# A minibinder against a HepT family RNase toxin

The starting design is a helical minibinder of 63 residues that rests its first and third helices against the target. That target is a HepT family RNase toxin from a type VII toxin-antitoxin system in Oscillatoriales.

Starting design: MEKFTIEEVKRLMKKGPLSEETFIAVIEFLKEYRKNGHEDDPFIKYLLRVFELSLESIKLLNQ

Target: MDSGLVEMRLQLLNKYLKTLQDFQSVSLNEFLDSFDNQLIVERLLYLILDISLGINRHILLTDYQGFPETNELCFLELGKNGIIASDLAYNLADWIRIRDILEYQHENIDLKVVYACISRALEEYPLYMRQVNNYLNSLEVNNG

Predicted structure:
Amino acid sequence: MDSGLVEMRLQLLNKYLKTLQDFQSVSLNEFLDSFDNQLIVERLLYLILDISLGINRHILLTDYQGFPETNELCFLELGKNGIIASDLAYNLADWIRIRDILEYQHENIDLKVVYACISRALEEYPLYMRQVNNYLNSLEVNNG
Amino acid sequence: MEKFTIEEVKRLMKKGPLSEETFIAVIEFLKEYRKNGHEDDPFIKYLLRVFELSLESIKLLNQ
Repeated sequence: MDSGLVEMRLQLLNKYLKTLQDFQSVSLNEFLDSFDNQLIVERLLYLILDISLGINRHILLTDYQGFPETNELCFLELGKNGIIASDLAYNLADWIRIRDILEYQHENIDLKVVYACISRALEEYPLYMRQVNNYLNSLEVNNG
Repeated sequence: MEKFTIEEVKRLMKKGPLSEETFIAVIEFLKEYRKNGHEDDPFIKYLLRVFELSLESIKLLNQ
């Protein structure tokens, strides 16, 4: 396993989360009234999801000889292999459907859903990062 | 000079995929735009930050 590439992606994911954290104090009404805030938050949420899928892909291709056909199944496979907790895996797999809802429900529901995702991402993705880091550390004991 | 506008940068942000060369060009535009009377604009700060972080990601994938 070249854990360095996963570690560099985790560092980038952390930078996305720190940037998103600046929007945690924005009220719902302020968010709904600011197209600029909406654009930045939507893009940060996309980047967070995209980099985590890249991490999942790298781990599964390198250590597990392949990856599932869908991004949702990639999160679930991490759970099945004990890399992340199973309940966390289900929560993160649900992000794929949230992205699809945002794309199809663009006009009416997506802004309140997007706003709710700020807190959700700041809770769930630090757990994901910690558990993936623990996995990587377990591998390095064998390469001492 | 091939120019961007802030509205075009917003549109590019919603559209993908963008080339590494395009990200670099947008970043250079945003740095200059920020220096020219927009240093205190939080939106421009975060827009630049997001493009810089995106470029970093692309460079990782090319390794």

On binder helix 1, Lys10, Met13 and Lys14 gather around target Leu39. Helix 3 runs from target Asp36 and Ile40, past Tyr16 and Leu12, to Met8 and Arg9.

All structures and binding outcomes here are computed, not measured. Each trial mutates the parent, meaning the best design so far.

## The target's Asp36 and the far end of helix 3

Q: What do K10N on helix 1 and S54Y on helix 3 do together?

A: Predicted binding is much weaker. Asn10 still touches target Leu39 but loses the lysine's salt bridge to Asp36, while Tyr54 lies against target Leu47, which serine only grazed. The lost charge pair is a plausible cause, though the tyrosine may contribute.

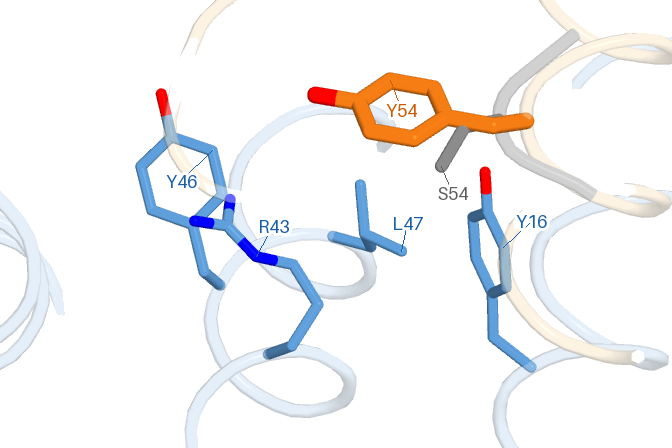
S54Y near target Tyr16, Arg43 and Leu47, with the old side chain gray, the new one orange and target residues blue. Dashes in these pictures mark polar contacts in a single prediction; only those that persist from model to model count as bonds in the text.

Q: How does S57G on helix 3 fare?

A: The design is predicted to bind more tightly and becomes the parent. Neither serine nor glycine makes much contact, but binder Met13 and Val50 now reach target Ile40, and binder Leu60 reaches target Leu12. The gain may come from a small shift in how the binder sits.

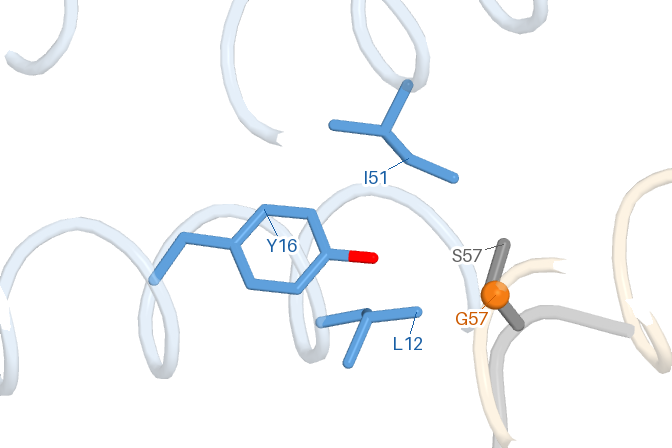
S57G beside target Leu12, Tyr16 and Ile51.

Q: What follows from F29W on helix 2 with L61K on helix 3?

A: The modelled interaction gets stronger, and both mutations are carried forward. Lys61 forms a salt bridge with target Asp50, which leucine hardly touched. Position 29 has no lasting target contact either way, so the charge pair is the likelier explanation, although it is not tested alone.

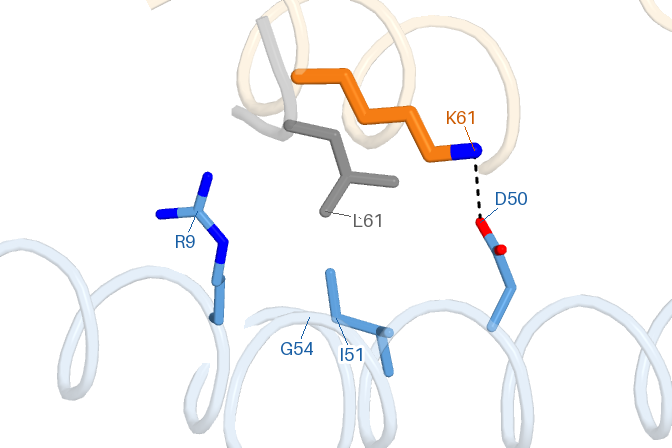
L61K with target Arg9, Asp50 and Ile51.

Q: What about R49D and E56L, both on helix 3?

A: The predicted effect is negative. Leu56 keeps the contact with target Leu12 but loses the salt bridge to Lys15. Asp49 gives up the arginine's faint contacts with target Lys15 and Thr19. The broken salt bridge may matter most, but the mutations are not separated.

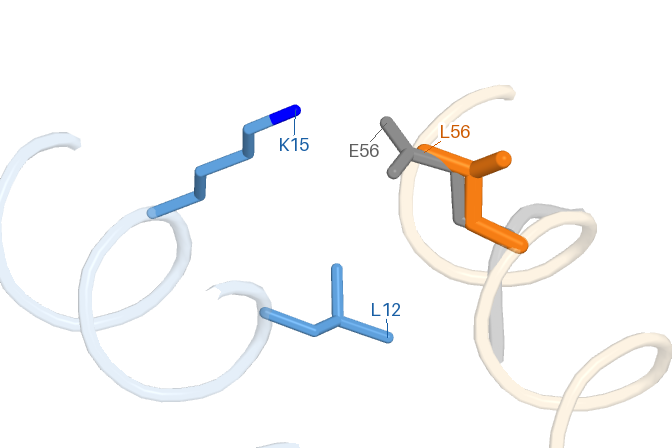
E56L next to target Leu12 and Lys15.

## The target's Leu39 and Ile40 patch and its surroundings

Q: What happens with M13L on helix 1 and F43L on helix 3?

A: Predicted binding is about the same, so the parent stays. Leu13 loses target Ile40, and Leu43 loses target Leu39 and Ile40, keeping Asp36. Binder Ser54 gains a hydrogen bond to target Arg43, which may offset the reduced packing.

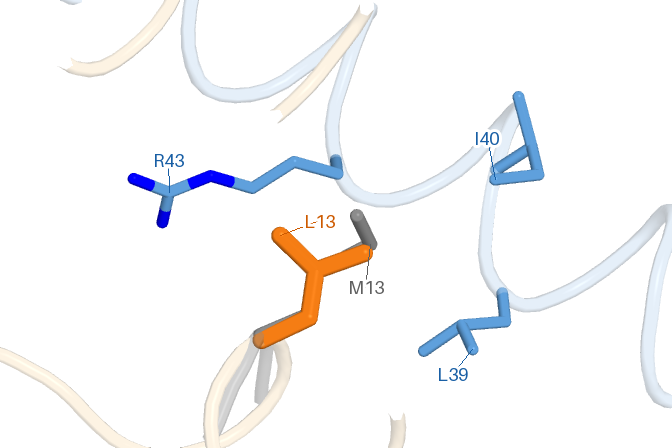
M13L among target Leu39, Ile40 and Arg43.

Q: And K14T on helix 1 with F43W on helix 3?

A: This pair is computed to be unfavorable. Position 14 trades target Leu39 for His106. Trp43 hydrogen-bonds to the backbone of target Asp36 but leaves Leu39 and Ile40. Leucine lost that packing too without a net cost, so the bulky ring or the threonine may bring a further penalty.

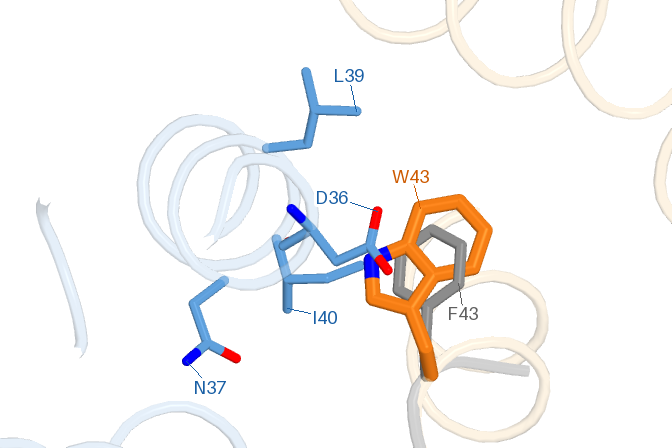
F43W near target Asp36, Leu39 and Ile40.

Q: How do the helix 3 neighbors R49I and V50Y fare?

A: The modelled interaction hardly changes, and neither is kept. Position 49 stays at the margin. Tyr50 retains target Arg43 and reaches Leu47 in place of Ile40 and Leu44, while binder Leu47 also loses target Ile40. The ring seems to exchange one packing surface for another.

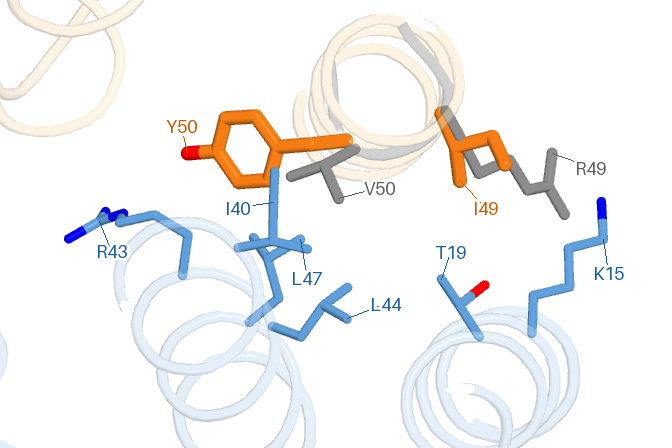
V50Y and R49I with target Thr19, Ile40, Arg43, Leu44 and Leu47.

Q: What does K59I, late in helix 3, do?

A: The predicted effect is neutral, and the parent stays. Neither side chain has a steady contact with the target, which probably explains why removing the charge matters so little.

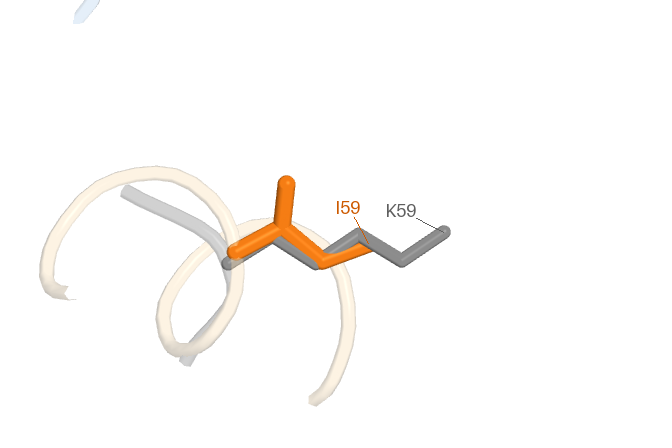
K59I, with no target residue close enough to draw.

Q: What comes of K10R on helix 1 with Y46W on helix 3?

A: The design is predicted to bind more weakly. Arg10 preserves the salt bridge to target Asp36. Trp46 covers the same residues as tyrosine but, lacking its hydroxyl, loses the hydrogen bond to target Asp22. Binder Leu47 also slips off target Ile40. This points toward position 46 without clearing the arginine.

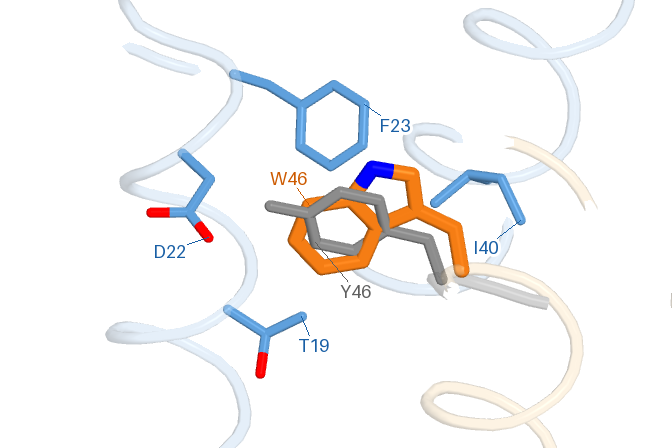
Y46W against target Thr19, Asp22, Phe23 and Ile40.

Q: What does K10H on helix 1 do alone?

A: Predicted binding is weaker. Histidine, shorter and mostly uncharged, still touches target Leu39 but makes no salt bridge to Asp36. Asn10 showed the same loss, supporting the inference that this charge pair matters.

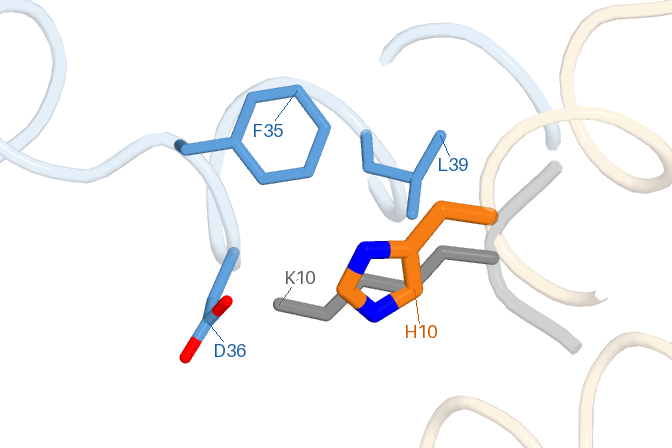
K10H beside target Phe35, Asp36 and Leu39.

Q: And F43I on helix 3?

A: Predicted binding stays level, and the mutation is dropped. Like leucine, isoleucine keeps only target Asp36. Binder Leu47 and Val50 also lose target Ile40. The phenylalanine's wider packing therefore looks dispensable.

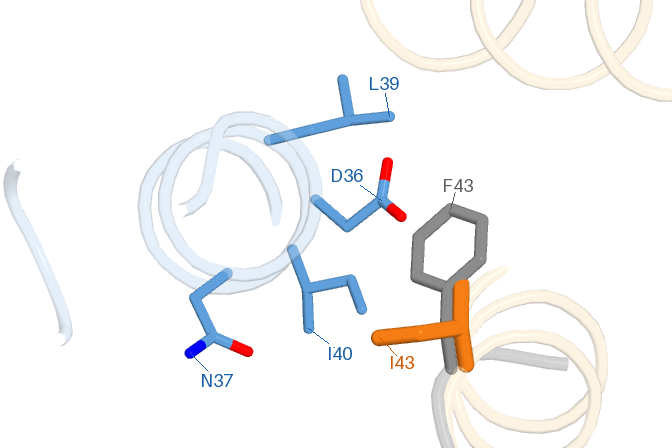
F43I with target Asp36, Leu39 and Ile40.

Q: How does K14S on helix 1 fare?

A: It is computed to be neutral, leaving the parent in place. The short serine only brushes target Leu39 and His106, suggesting that the lysine's contact with target Leu39 adds little.

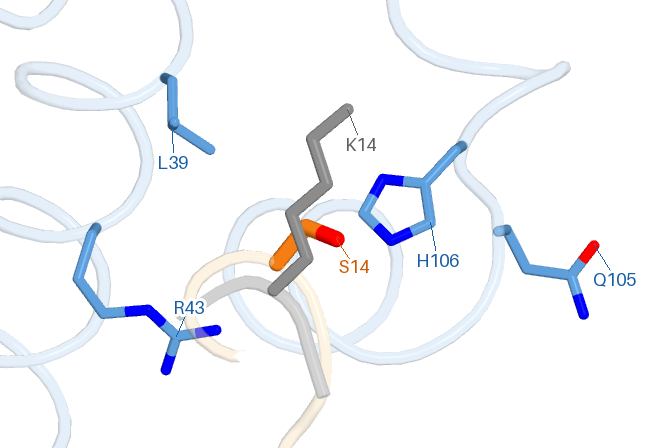
K14S near target Leu39, Arg43 and His106.

Q: What does M13L on helix 1 do by itself?

A: The modelled interaction is essentially unchanged, and methionine stays. Leu13 holds target Leu39 and Arg43 but not Ile40. Binder Ser54 again bonds to target Arg43, and binder Leu53 reaches target Thr19. Either hydrophobic side chain seems to serve.

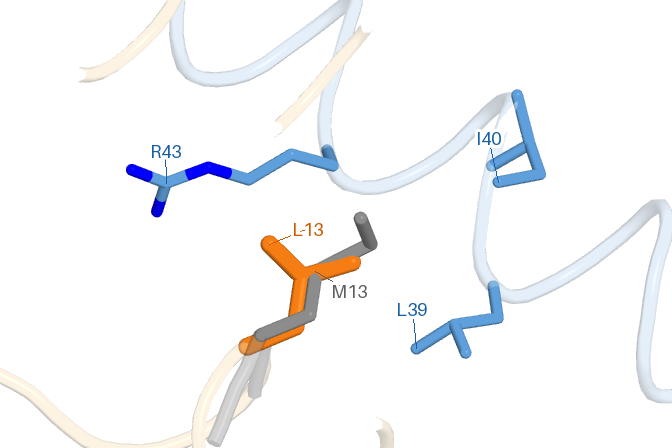
M13L facing target Leu39, Ile40 and Arg43.

## The target surface around Tyr16, Arg43 and Asp50

Q: What if M13L comes with L53Y on helix 3?

A: Predicted binding is similar, so neither is adopted. Leu13 behaves as before. Tyr53 keeps target Lys15 and Tyr16, adds Leu44 and Leu47, and hydrogen-bonds to Thr19. Meanwhile binder Leu60 loses target Leu12 and a backbone hydrogen bond with Arg9, so gains and losses may cancel.

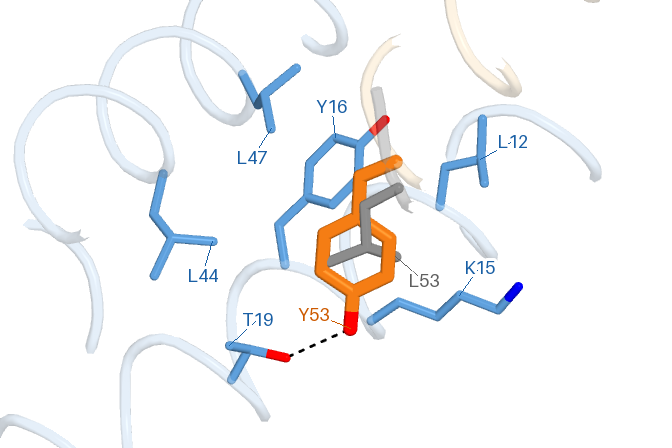
L53Y among target Lys15, Tyr16, Thr19, Leu44 and Leu47.

Q: What results from K14R on helix 1 with F43L, S54W and G57Y on helix 3?

A: The combination is computed to be favorable and becomes the parent. Arg14 leaves target Leu39 to lie against Phe35 and His106, forming a salt bridge with Glu42, a hydrogen bond with His106 and a backbone hydrogen bond with Arg43. Leu43 again keeps only target Asp36.

Where small residues made little contact, Trp54 now covers target Arg43 and Leu47. Tyr57 fits against target Leu12, Asp50 and Ile51, hydrogen-bonding to the last two. Large side chains plausibly use surface that lay uncovered, but no single mutation can be credited.

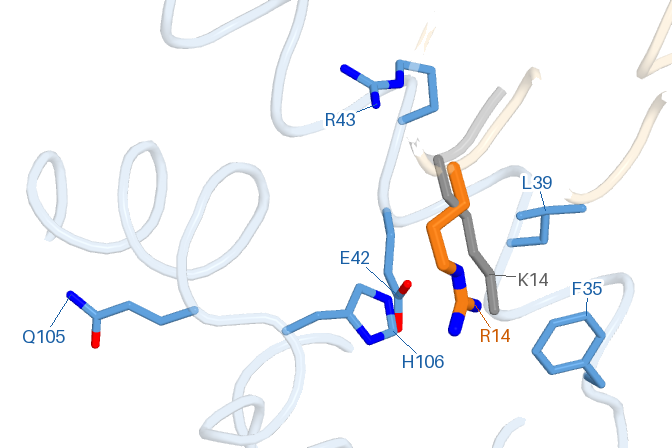
K14R with target Phe35, Leu39, Glu42, Arg43 and His106.

Q: How do L43M, R49L, L53R and Y57T, all on helix 3, fare?

A: The modelled interaction gets much weaker. Thr57 keeps a hydrogen bond to target Asp50 but loses the ring's packing and the bonds to the target backbone. Arg53 leaves target Lys15 and brings a charge beside hydrophobic Leu47 and Ile51. Met43 adds target Ile40, and Leu49 trades target Thr19 for a backbone hydrogen bond with Tyr16. Positions 53 and 57 are the likeliest sources of the loss.

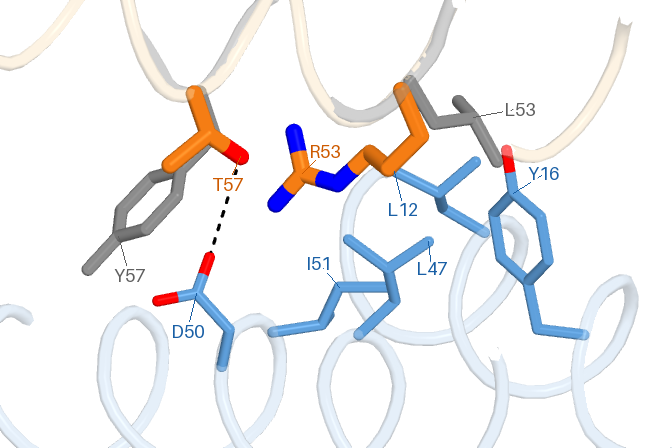
L53R and Y57T near target Leu12, Tyr16, Leu47, Asp50 and Ile51, with the old binder laid onto the new pose.

Q: What about M13A on helix 1 with Y46Q, W54A and Y57Q on helix 3?

A: The predicted effect is strongly negative. Ala13 scarcely reaches target Leu39 and Arg43. Gln46 keeps only target Ile40, losing the bond to Asp22, and Ala54 loses target Arg43. Gln57 hydrogen-bonds to target Tyr16 and Asp50 but gives up Leu12 and the backbone bonds. Shrinking these side chains together probably removes too much packing.

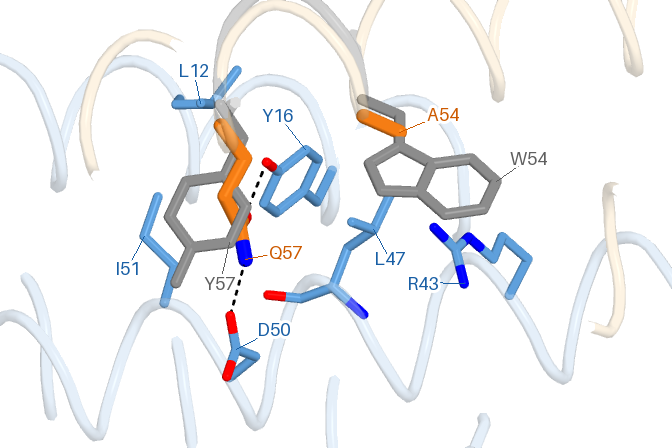
Y57Q and W54A beside target Leu12, Tyr16, Arg43, Leu47, Asp50 and Ile51.

## The whole interface

The best design carries K14R, F29W, F43L, S54W, S57Y (by way of glycine) and L61K. Its interface is modelled with confidence, and it is predicted to bind much more tightly than the start.

Final design: MEKFTIEEVKRLMRKGPLSEETFIAVIEWLKEYRKNGHEDDPLIKYLLRVFELWLEYIKLKNQ

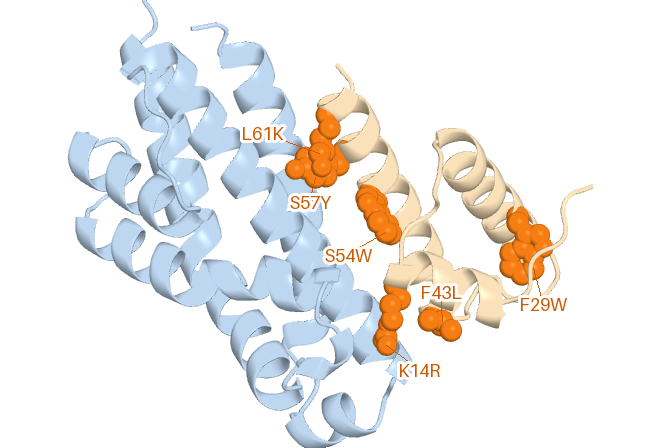
The final complex, with the target pale blue, the binder pale orange and side chains that differ from the start as orange spheres.

The predictions favor complementary charges around a well-packed center. The clearest case is binder Lys10 opposite target Asp36. Binder Arg14, Glu56 and Lys61 pair with target Glu42, Lys15 and Asp50 respectively, though their support comes from combined mutations.

In the center, the predictions favor hydrophobic side chains at binder positions 13, 50 and 53. Again on combined evidence, they favor Trp54 over target Arg43 and Leu47, and tyrosines at 46 and 57 that both pack and hydrogen-bond. Binder position 43 accepts phenylalanine, leucine or isoleucine.

They argue against removing the charge at binder position 10 and, less directly, against Trp43, Trp46, Arg53, Leu56 or shrinking the central aromatic residues together.